# Side-chain swaps in a nanobody designed against a PPPDE domain-containing protein

The target is a PPPDE domain-containing protein from an unclassified Pseudogymnoascus.

Target sequence: MPRLYIAMYEAGTGNYEHWALCLDDGGGVPTIFEVSGEHGTFEKSAVQDEPRNRLRHKRNIAVGEVNERDIPELLKVIDDAKVDNDTTEWNCQDYVIEILERFTRSASLTRTTRSTNGA

Starting nanobody (the binder, numbered sequentially along its chain): QVQLVESGGGLVQPGGSLRLSCAASRSIDDVIVAGWYRQAPGKERESVASHIRLGILDYADSVKGRFTISRDNAKNTVYLQMNSLKPEDTAVYYCTTKARGSSRTSWGQGTQVTVSS

Predicted complex (target, then binder):
Amino acid sequence: MPRLYIAMYEAGTGNYEHWALCLDDGGGVPTIFEVSGEHGTFEKSAVQDEPRNRLRHKRNIAVGEVNERDIPELLKVIDDAKVDNDTTEWNCQDYVIEILERFTRSASLTRTTRSTNGA
Amino acid sequence: QVQLVESGGGLVQPGGSLRLSCAASRSIDDVIVAGWYRQAPGKERESVASHIRLGILDYADSVKGRFTISRDNAKNTVYLQMNSLKPEDTAVYYCTTKARGSSRTSWGQGTQVTVSS
């Protein structure tokens, strides 16, 4: 089952932890979805890489398992996700949470640590 | 910003239970991370438990299976249920919240938990 998790990185100069949304489909290298940059200049990316090997990696937080049939919808939600460079304090954590909230409105996650009804 | 007030700490025997509460001065509906940290004498502050939006939970390995974080948005309160307490859990426990669209984490003043016979 494809697994969805949050990779957390210790703060650099921004004084907040960096978050990235990660999808591991069991095929080897996870895909990392994130925004990078600073307030007002964030750019989104999707990169295949091992999040634990990137500088300042702190921990991974399990989100849940995604049914393979829902992966196309997850990818569409991520592709459609907006980067808010107009709101001063919006950051990488909002990006991750907004994706997860939108995805759970239209699909199910199977969680290992709680139950959720989605949006 | 939001003020956080912890309560429910105290002295308890090993194997006992305590429930910590953290009352927020305003709505926590927009909080994307609520958490508990602890600091024992002579040690660095460490994360104990986090409750992320959508019910995503994260625990330190040392408390997994014994502690449970939860939140009640209607009461603007975050909880930490601590079971099977050990002397090593003795610390000041701090509540934290991070709201959507904020770069800052809010911290409470802390509540003492002492596990001793």

All structures and effects on binding described here are computational predictions, not measurements.

## Trial 1: Ser103Trp

In the starting design, the initial template, CDR3 residue Ser103 rests against target Tyr16 and hydrogen-bonds to target His39. Swapping in Ser103Trp is predicted to leave a much weaker binder. The variant has no reliably modelled binding mode, possibly because an indole ring cannot fit where a small hydroxyl side chain sits.

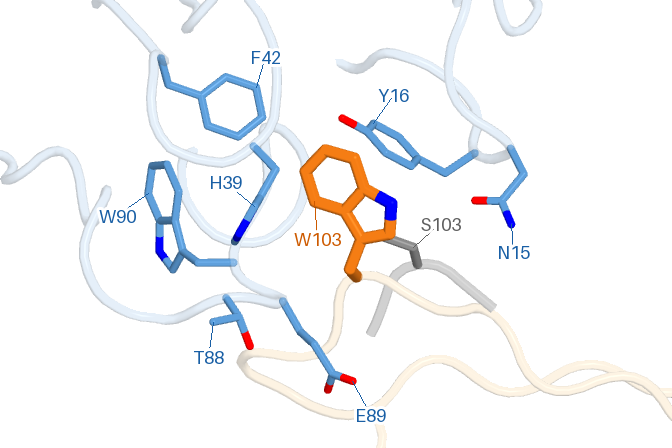
Ser103Trp near target Tyr16, His39 and Glu89, with the old side chain gray, the new one orange and target residues blue. In every panel, a dashed line is a polar contact in that particular model; some don't hold up in repeat predictions, and the text doesn't count them.

## Trial 2: Leu57Val+Tyr59Thr

In CDR2, Leu57 grazes target Ile61, Thr113 and Arg114, while the backbone of Tyr59 hydrogen-bonds to target Arg59. In the modelled complex, the pair reduces affinity. Neither new residue keeps a consistent target contact. Binder Arg100 gains a salt bridge to target Glu98, but binder Arg53 and Ser103 lose their packing against Glu101 and bond to His39, respectively. The shorter, β-branched side chains may unsettle CDR2, although neither swap can be blamed individually.

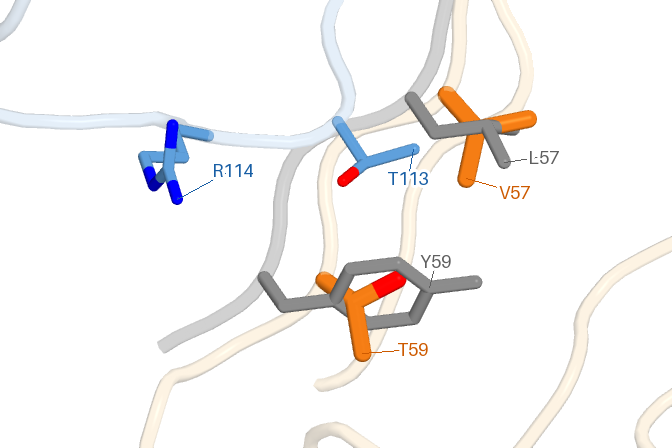
Leu57Val+Tyr59Thr with target Thr113 and Arg114.

## Trial 3: Asp58Glu

CDR2 residue Asp58 forms a salt bridge with Arg59 and lies against Ile61, both on a target strand. Predicted binding with Asp58Glu worsens sharply, and the complex cannot be placed with confidence. Since the charge is retained, the extra methylene probably puts the carboxylate out of register.

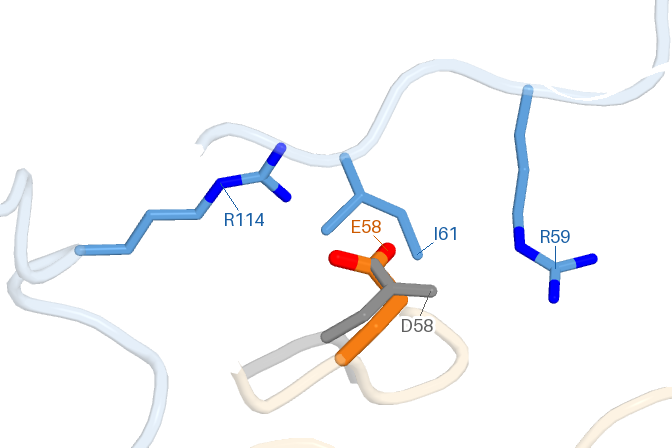
Asp58Glu with target Arg59, Ile61 and Arg114.

## Trial 4: Asp58Ser

The same aspartate, paired with target Arg59 and touching Ile61, now becomes a small, neutral residue. Asp58Ser appears highly detrimental to computed binding. Again no dependable complex emerges. Serine cannot form the salt bridge, so the two swaps together suggest that this position needs both the charge and the length of aspartate.

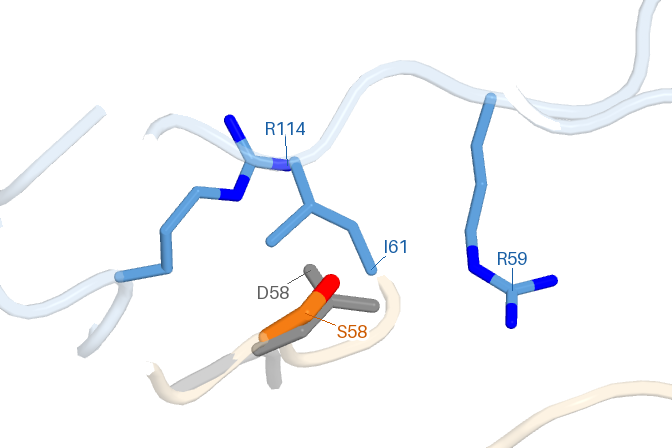
Asp58Ser with target Arg59, Ile61 and Arg114.

## Trial 5: Leu54Gln

Leu54 in CDR2 nestles against Leu100 and Glu101 of a target helix, and its backbone hydrogen-bonds to target Arg111. The Leu54Gln variant's affinity is estimated to be lower than the template's. Glutamine only skims target Ile97, Leu100, Glu101 and Thr104. Neighboring binder Arg53 stops packing against the helix, and Ser103 loses its bond to target His39. A polar amide is probably a poor match for this largely nonpolar patch.

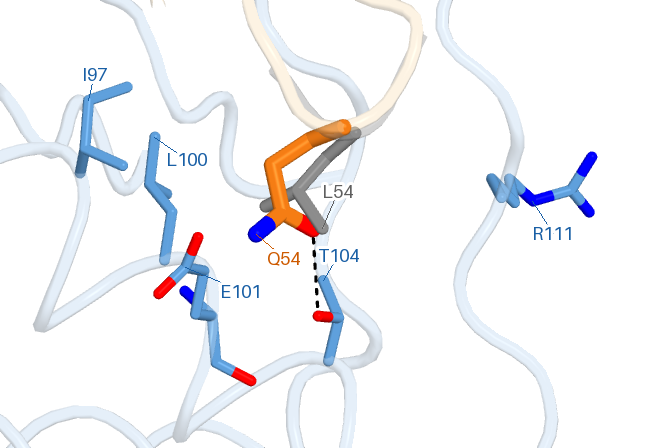
Leu54Gln with target Ile97, Leu100, Glu101, Thr104 and Arg111.

## Trial 6: Lys98Leu

CDR3 residue Lys98 lies against Gln93 on the target helix. Introduced into the template, Lys98Leu severely impairs predicted binding, leaving the binder's placement uncertain. Leucine is shorter, branched and uncharged, so it may lack both the reach of lysine and its attraction to acidic target residues such as Asp94.

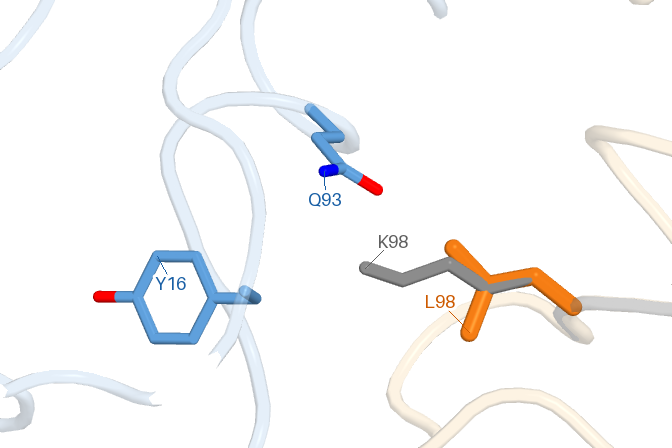
Lys98Leu laid onto the template's pose, with target Tyr16 and Gln93.

## Trial 7: Leu57Gln

Binder Leu57, which makes only glancing contact with target Ile61, Thr113 and Arg114, is now changed alone. Leu57Gln is expected to leave a weaker binder. Glutamine still brushes Ile61, and binder Ser103 loses its bond to target His39. These small changes explain little, though a hydrophobic side chain here may help support CDR2.

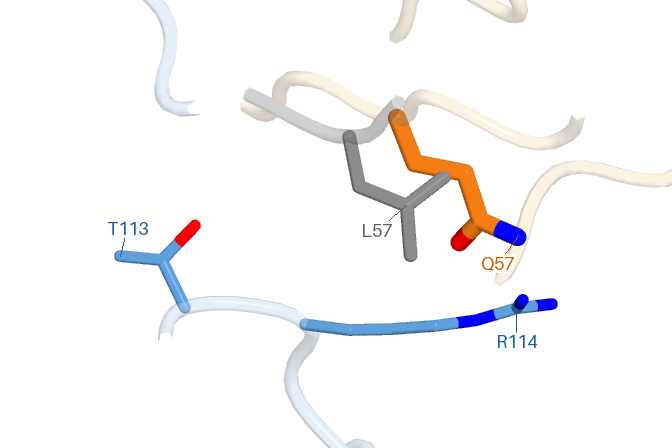
Leu57Gln with target Thr113 and Arg114.

## Trial 8: Ile56Leu

Ile56 in CDR2 sits against Val63 on the target strand. In the modelled complex, Ile56Leu is an affinity-reducing swap. Leucine still meets Val63, so the contacts do not account for the loss. Because the two residues are isomers, the preference presumably reflects shape, perhaps the β-branching of isoleucine.

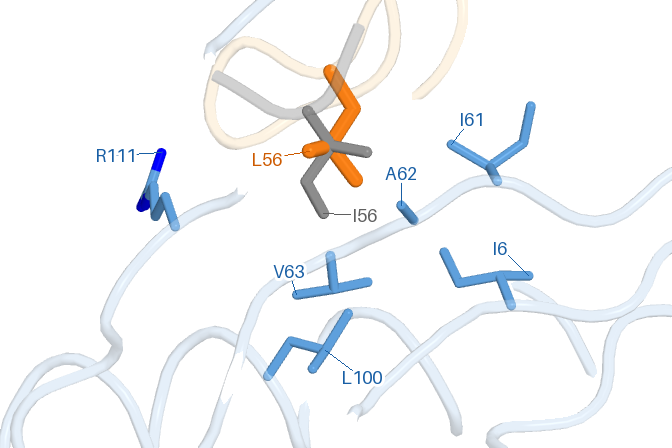
Ile56Leu with target Ile6, Ile61, Val63 and Leu100.

## Trial 9: Ser102His

CDR3 residue Ser102 lightly touches Glu89 and Asn91 in a target loop. Predicted binding with Ser102His improves, and the variant becomes the template. Histidine makes only marginal contact with target Glu89 and Asp94, so the source of the gain is unclear. Binder Ser103 loses its bond to target His39 here too, suggesting that this bond is dispensable.

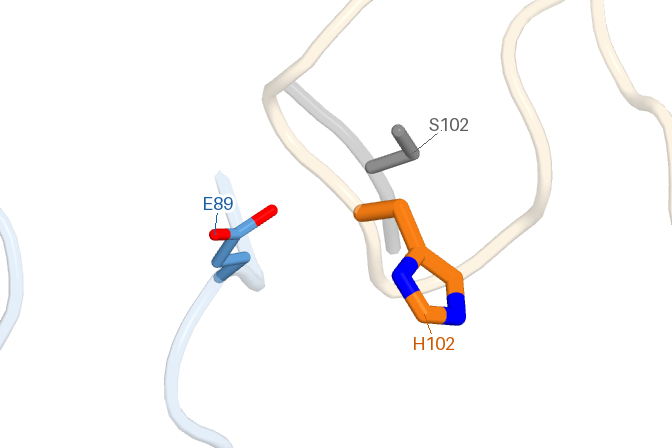
Ser102His with target Glu89.

## Trial 10: Val33Tyr

Val33 in CDR1 contacts Trp19 on a target strand. Val33Tyr appears beneficial to computed binding and is carried forward. Tyrosine keeps the Trp19 contact, and its aromatic ring plausibly covers the indole better than valine does. Binder framework residue Tyr37 also gains a hydrogen bond to target Glu17. Binder Ser103 trades its Tyr16 contact and its bonds to the Glu89 backbone for a different hydrogen bond to Glu89.

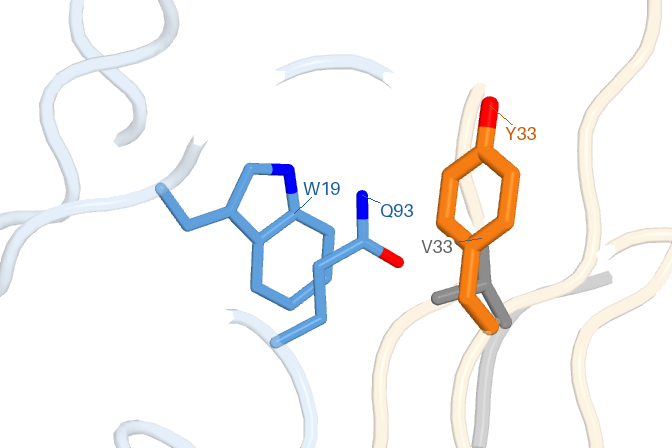
Val33Tyr with target Trp19 and Gln93.

## Trial 11: His102Ser

Binder His102, now just grazing target Glu89, is returned to serine. The variant's affinity is estimated to be below the template's, so histidine stays. Serine hydrogen-bonds to Glu89 and, through its backbone, to target Asn91, while binder Ile32 loses contact with target Asp94. Added hydrogen bonds thus need not improve a prediction, perhaps because exposed polar groups are already well satisfied by water.

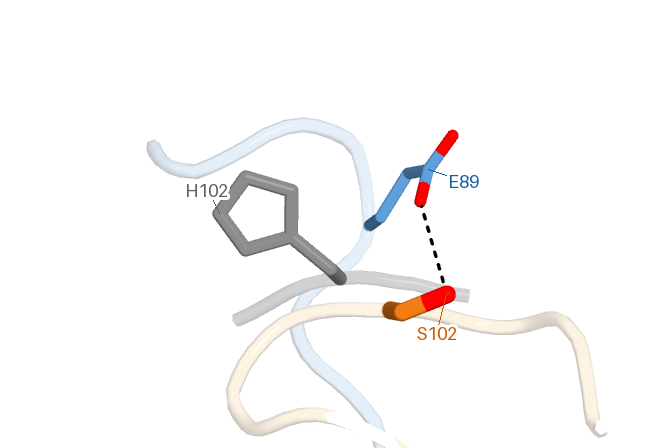
His102Ser with target Glu89.

## Trial 12: Ile56Asn

Binder Ile56, which rests against target Val63, is exchanged for a polar residue. Ile56Asn greatly impairs predicted binding, and no credible binding mode results. An amide facing this nonpolar surface would probably shed water without finding a bonding partner. Together with the milder loss for leucine, this suggests that hydrophobicity matters most here and shape refines the fit.

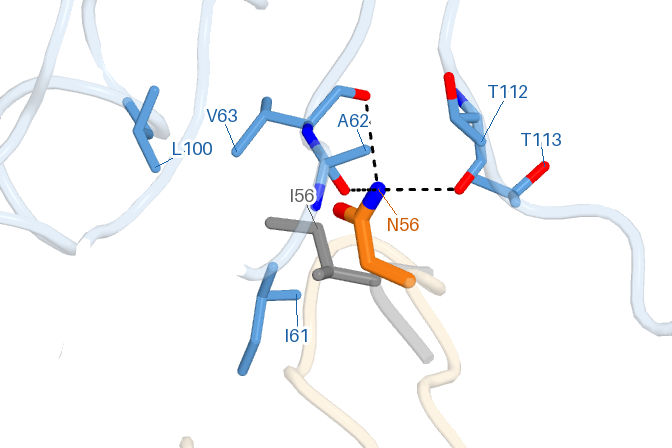
Ile56Asn with target Ile61, Ala62, Val63 and Leu100.

## Trial 13: Gly55Asp+Gly101Asn

Gly55 in CDR2 skims target Thr113, and the backbone of Gly101 in CDR3 hydrogen-bonds to target Asp94. Swapping in both is predicted to give a stronger binder, which becomes the template. Asp55 has no consistent target contact, whereas Asn101 keeps the Asp94 bond and adds packing against target Thr87. Binder Ser103 regains its Tyr16 contact and backbone pairing with Glu89, Tyr37 bonds to target Lys58, and Ile32 leaves Asp94. Better seating of CDR3 or stiffer loops could explain the gain, but neither swap is tested alone.

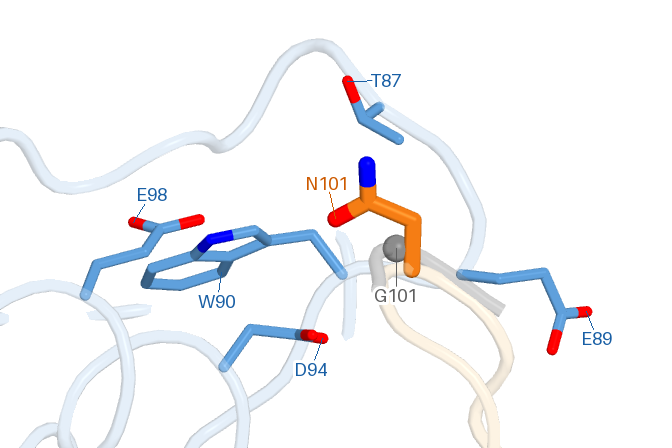
Gly101Asn with target Thr87, Glu89, Trp90 and Asp94.

## Trial 14: His102Ser

In the updated template, binder His102 lightly touches target Glu89 and Asp94. In the modelled complex, reverting it to serine is now roughly affinity-neutral, and the template is unchanged. The serine backbone bonds to target Asn91 and binder Lys98 bonds to target Gln93, while Ser103 loses its backbone pairing with Glu89. The advantage of histidine seems to depend on context, possibly on the adjacent Asn101.

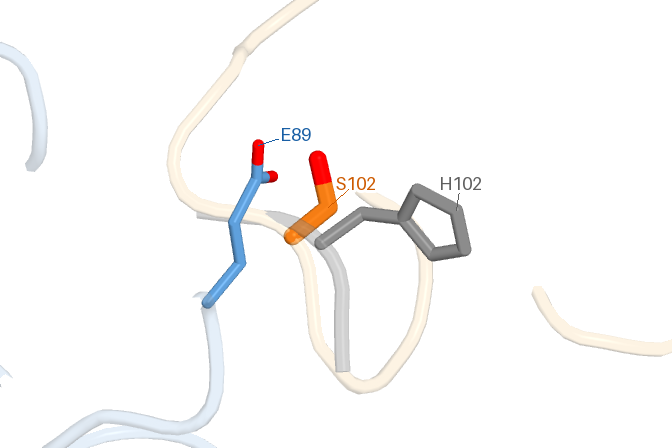
His102Ser with target Glu89.

## Trial 15: Leu57Phe

Binder Leu57 now brushes only target Ile61. Predicted binding with Leu57Phe holds, and leucine is retained. Phenylalanine grazes target Ile61, Thr113 and Arg114, while binder Arg53 loses its packing against target Glu101. This peripheral position seems to accept another large hydrophobic residue more readily than polar glutamine.

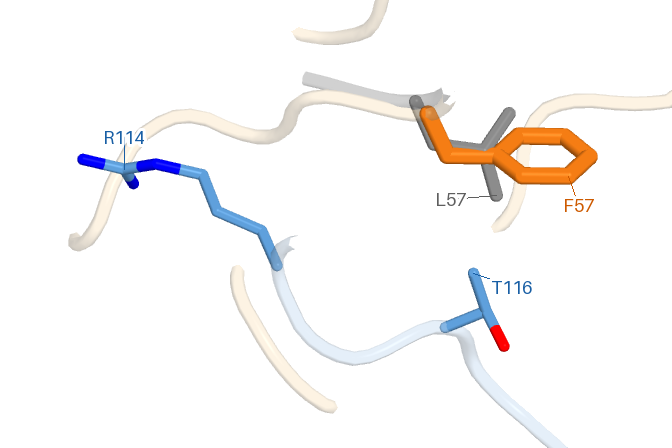
Leu57Phe with target Arg114 and Thr116.

## Trial 16: Arg53Lys

CDR2 residue Arg53 lies along target Ile97 and Glu101 and forms a salt bridge with the latter. Arg53Lys appears inconsequential for computed binding, and arginine stays. Lysine gives up the packing against Glu101 but preserves the salt bridge and the Ile97 contact. A positive charge on a long aliphatic stem is probably sufficient.

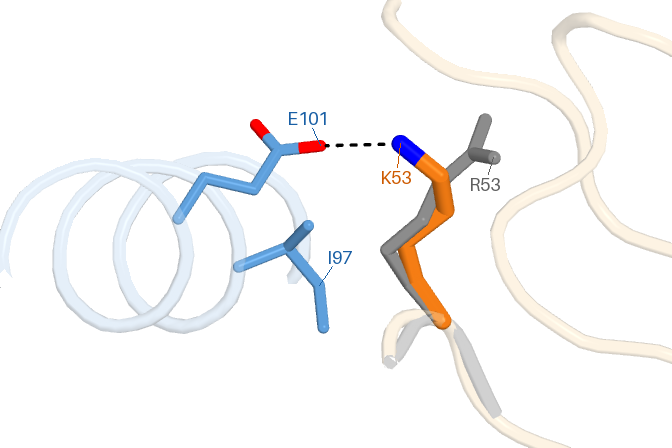
Arg53Lys with target Ile97 and Glu101.

## The resulting design and what the predictions favor

The best design carries Val33Tyr+Gly55Asp+Gly101Asn+Ser102His. It has a confidently modelled interface and is predicted to bind far better than the starting nanobody.

Final sequence: QVQLVESGGGLVQPGGSLRLSCAASRSIDDVIYAGWYRQAPGKERESVASHIRLDILDYADSVKGRFTISRDNAKNTVYLQMNSLKPEDTAVYYCTTKARNHSRTSWGQGTQVTVSS

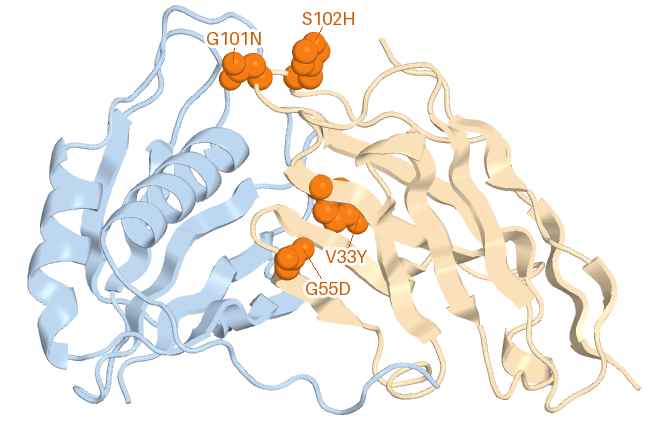
The whole final complex, with the target pale blue, the binder pale orange and side chains that differ from the start shown as orange spheres.

Against the target's strands and helix, the predictions favor well-fitted hydrophobic binder residues: tyrosine at 33 and isoleucine at 52 against Trp19, isoleucine at 56 against Val63, leucine at 54 against Leu100, and isoleucine at 32 against Ile97. Positions 32 and 52 are supported by contacts alone. Peripheral position 57 accepts leucine or phenylalanine.

They also favor complementary charges. Binder position 58 needs aspartate opposite target Arg59, and position 98 favors lysine, which in the final model meets Gln93 and forms a salt bridge with Asp94. Target Glu101 pairs with arginine or lysine at binder position 53 and with the untested binder Arg100.

Beside the target loop bearing Thr87 and Glu89, the models favor a small serine at binder position 103. Asn101 is supported only jointly with Asp55, and position 102 ultimately takes histidine or serine. The predictions disfavor polar amides at 54, 56 and 57, the combination Leu57Val+Tyr59Thr, leucine at 98 and tryptophan at 103. Even the conservative swaps Asp58Glu and Ile56Leu reduce predicted binding, so these positions appear to require a precise shape as well as suitable chemistry.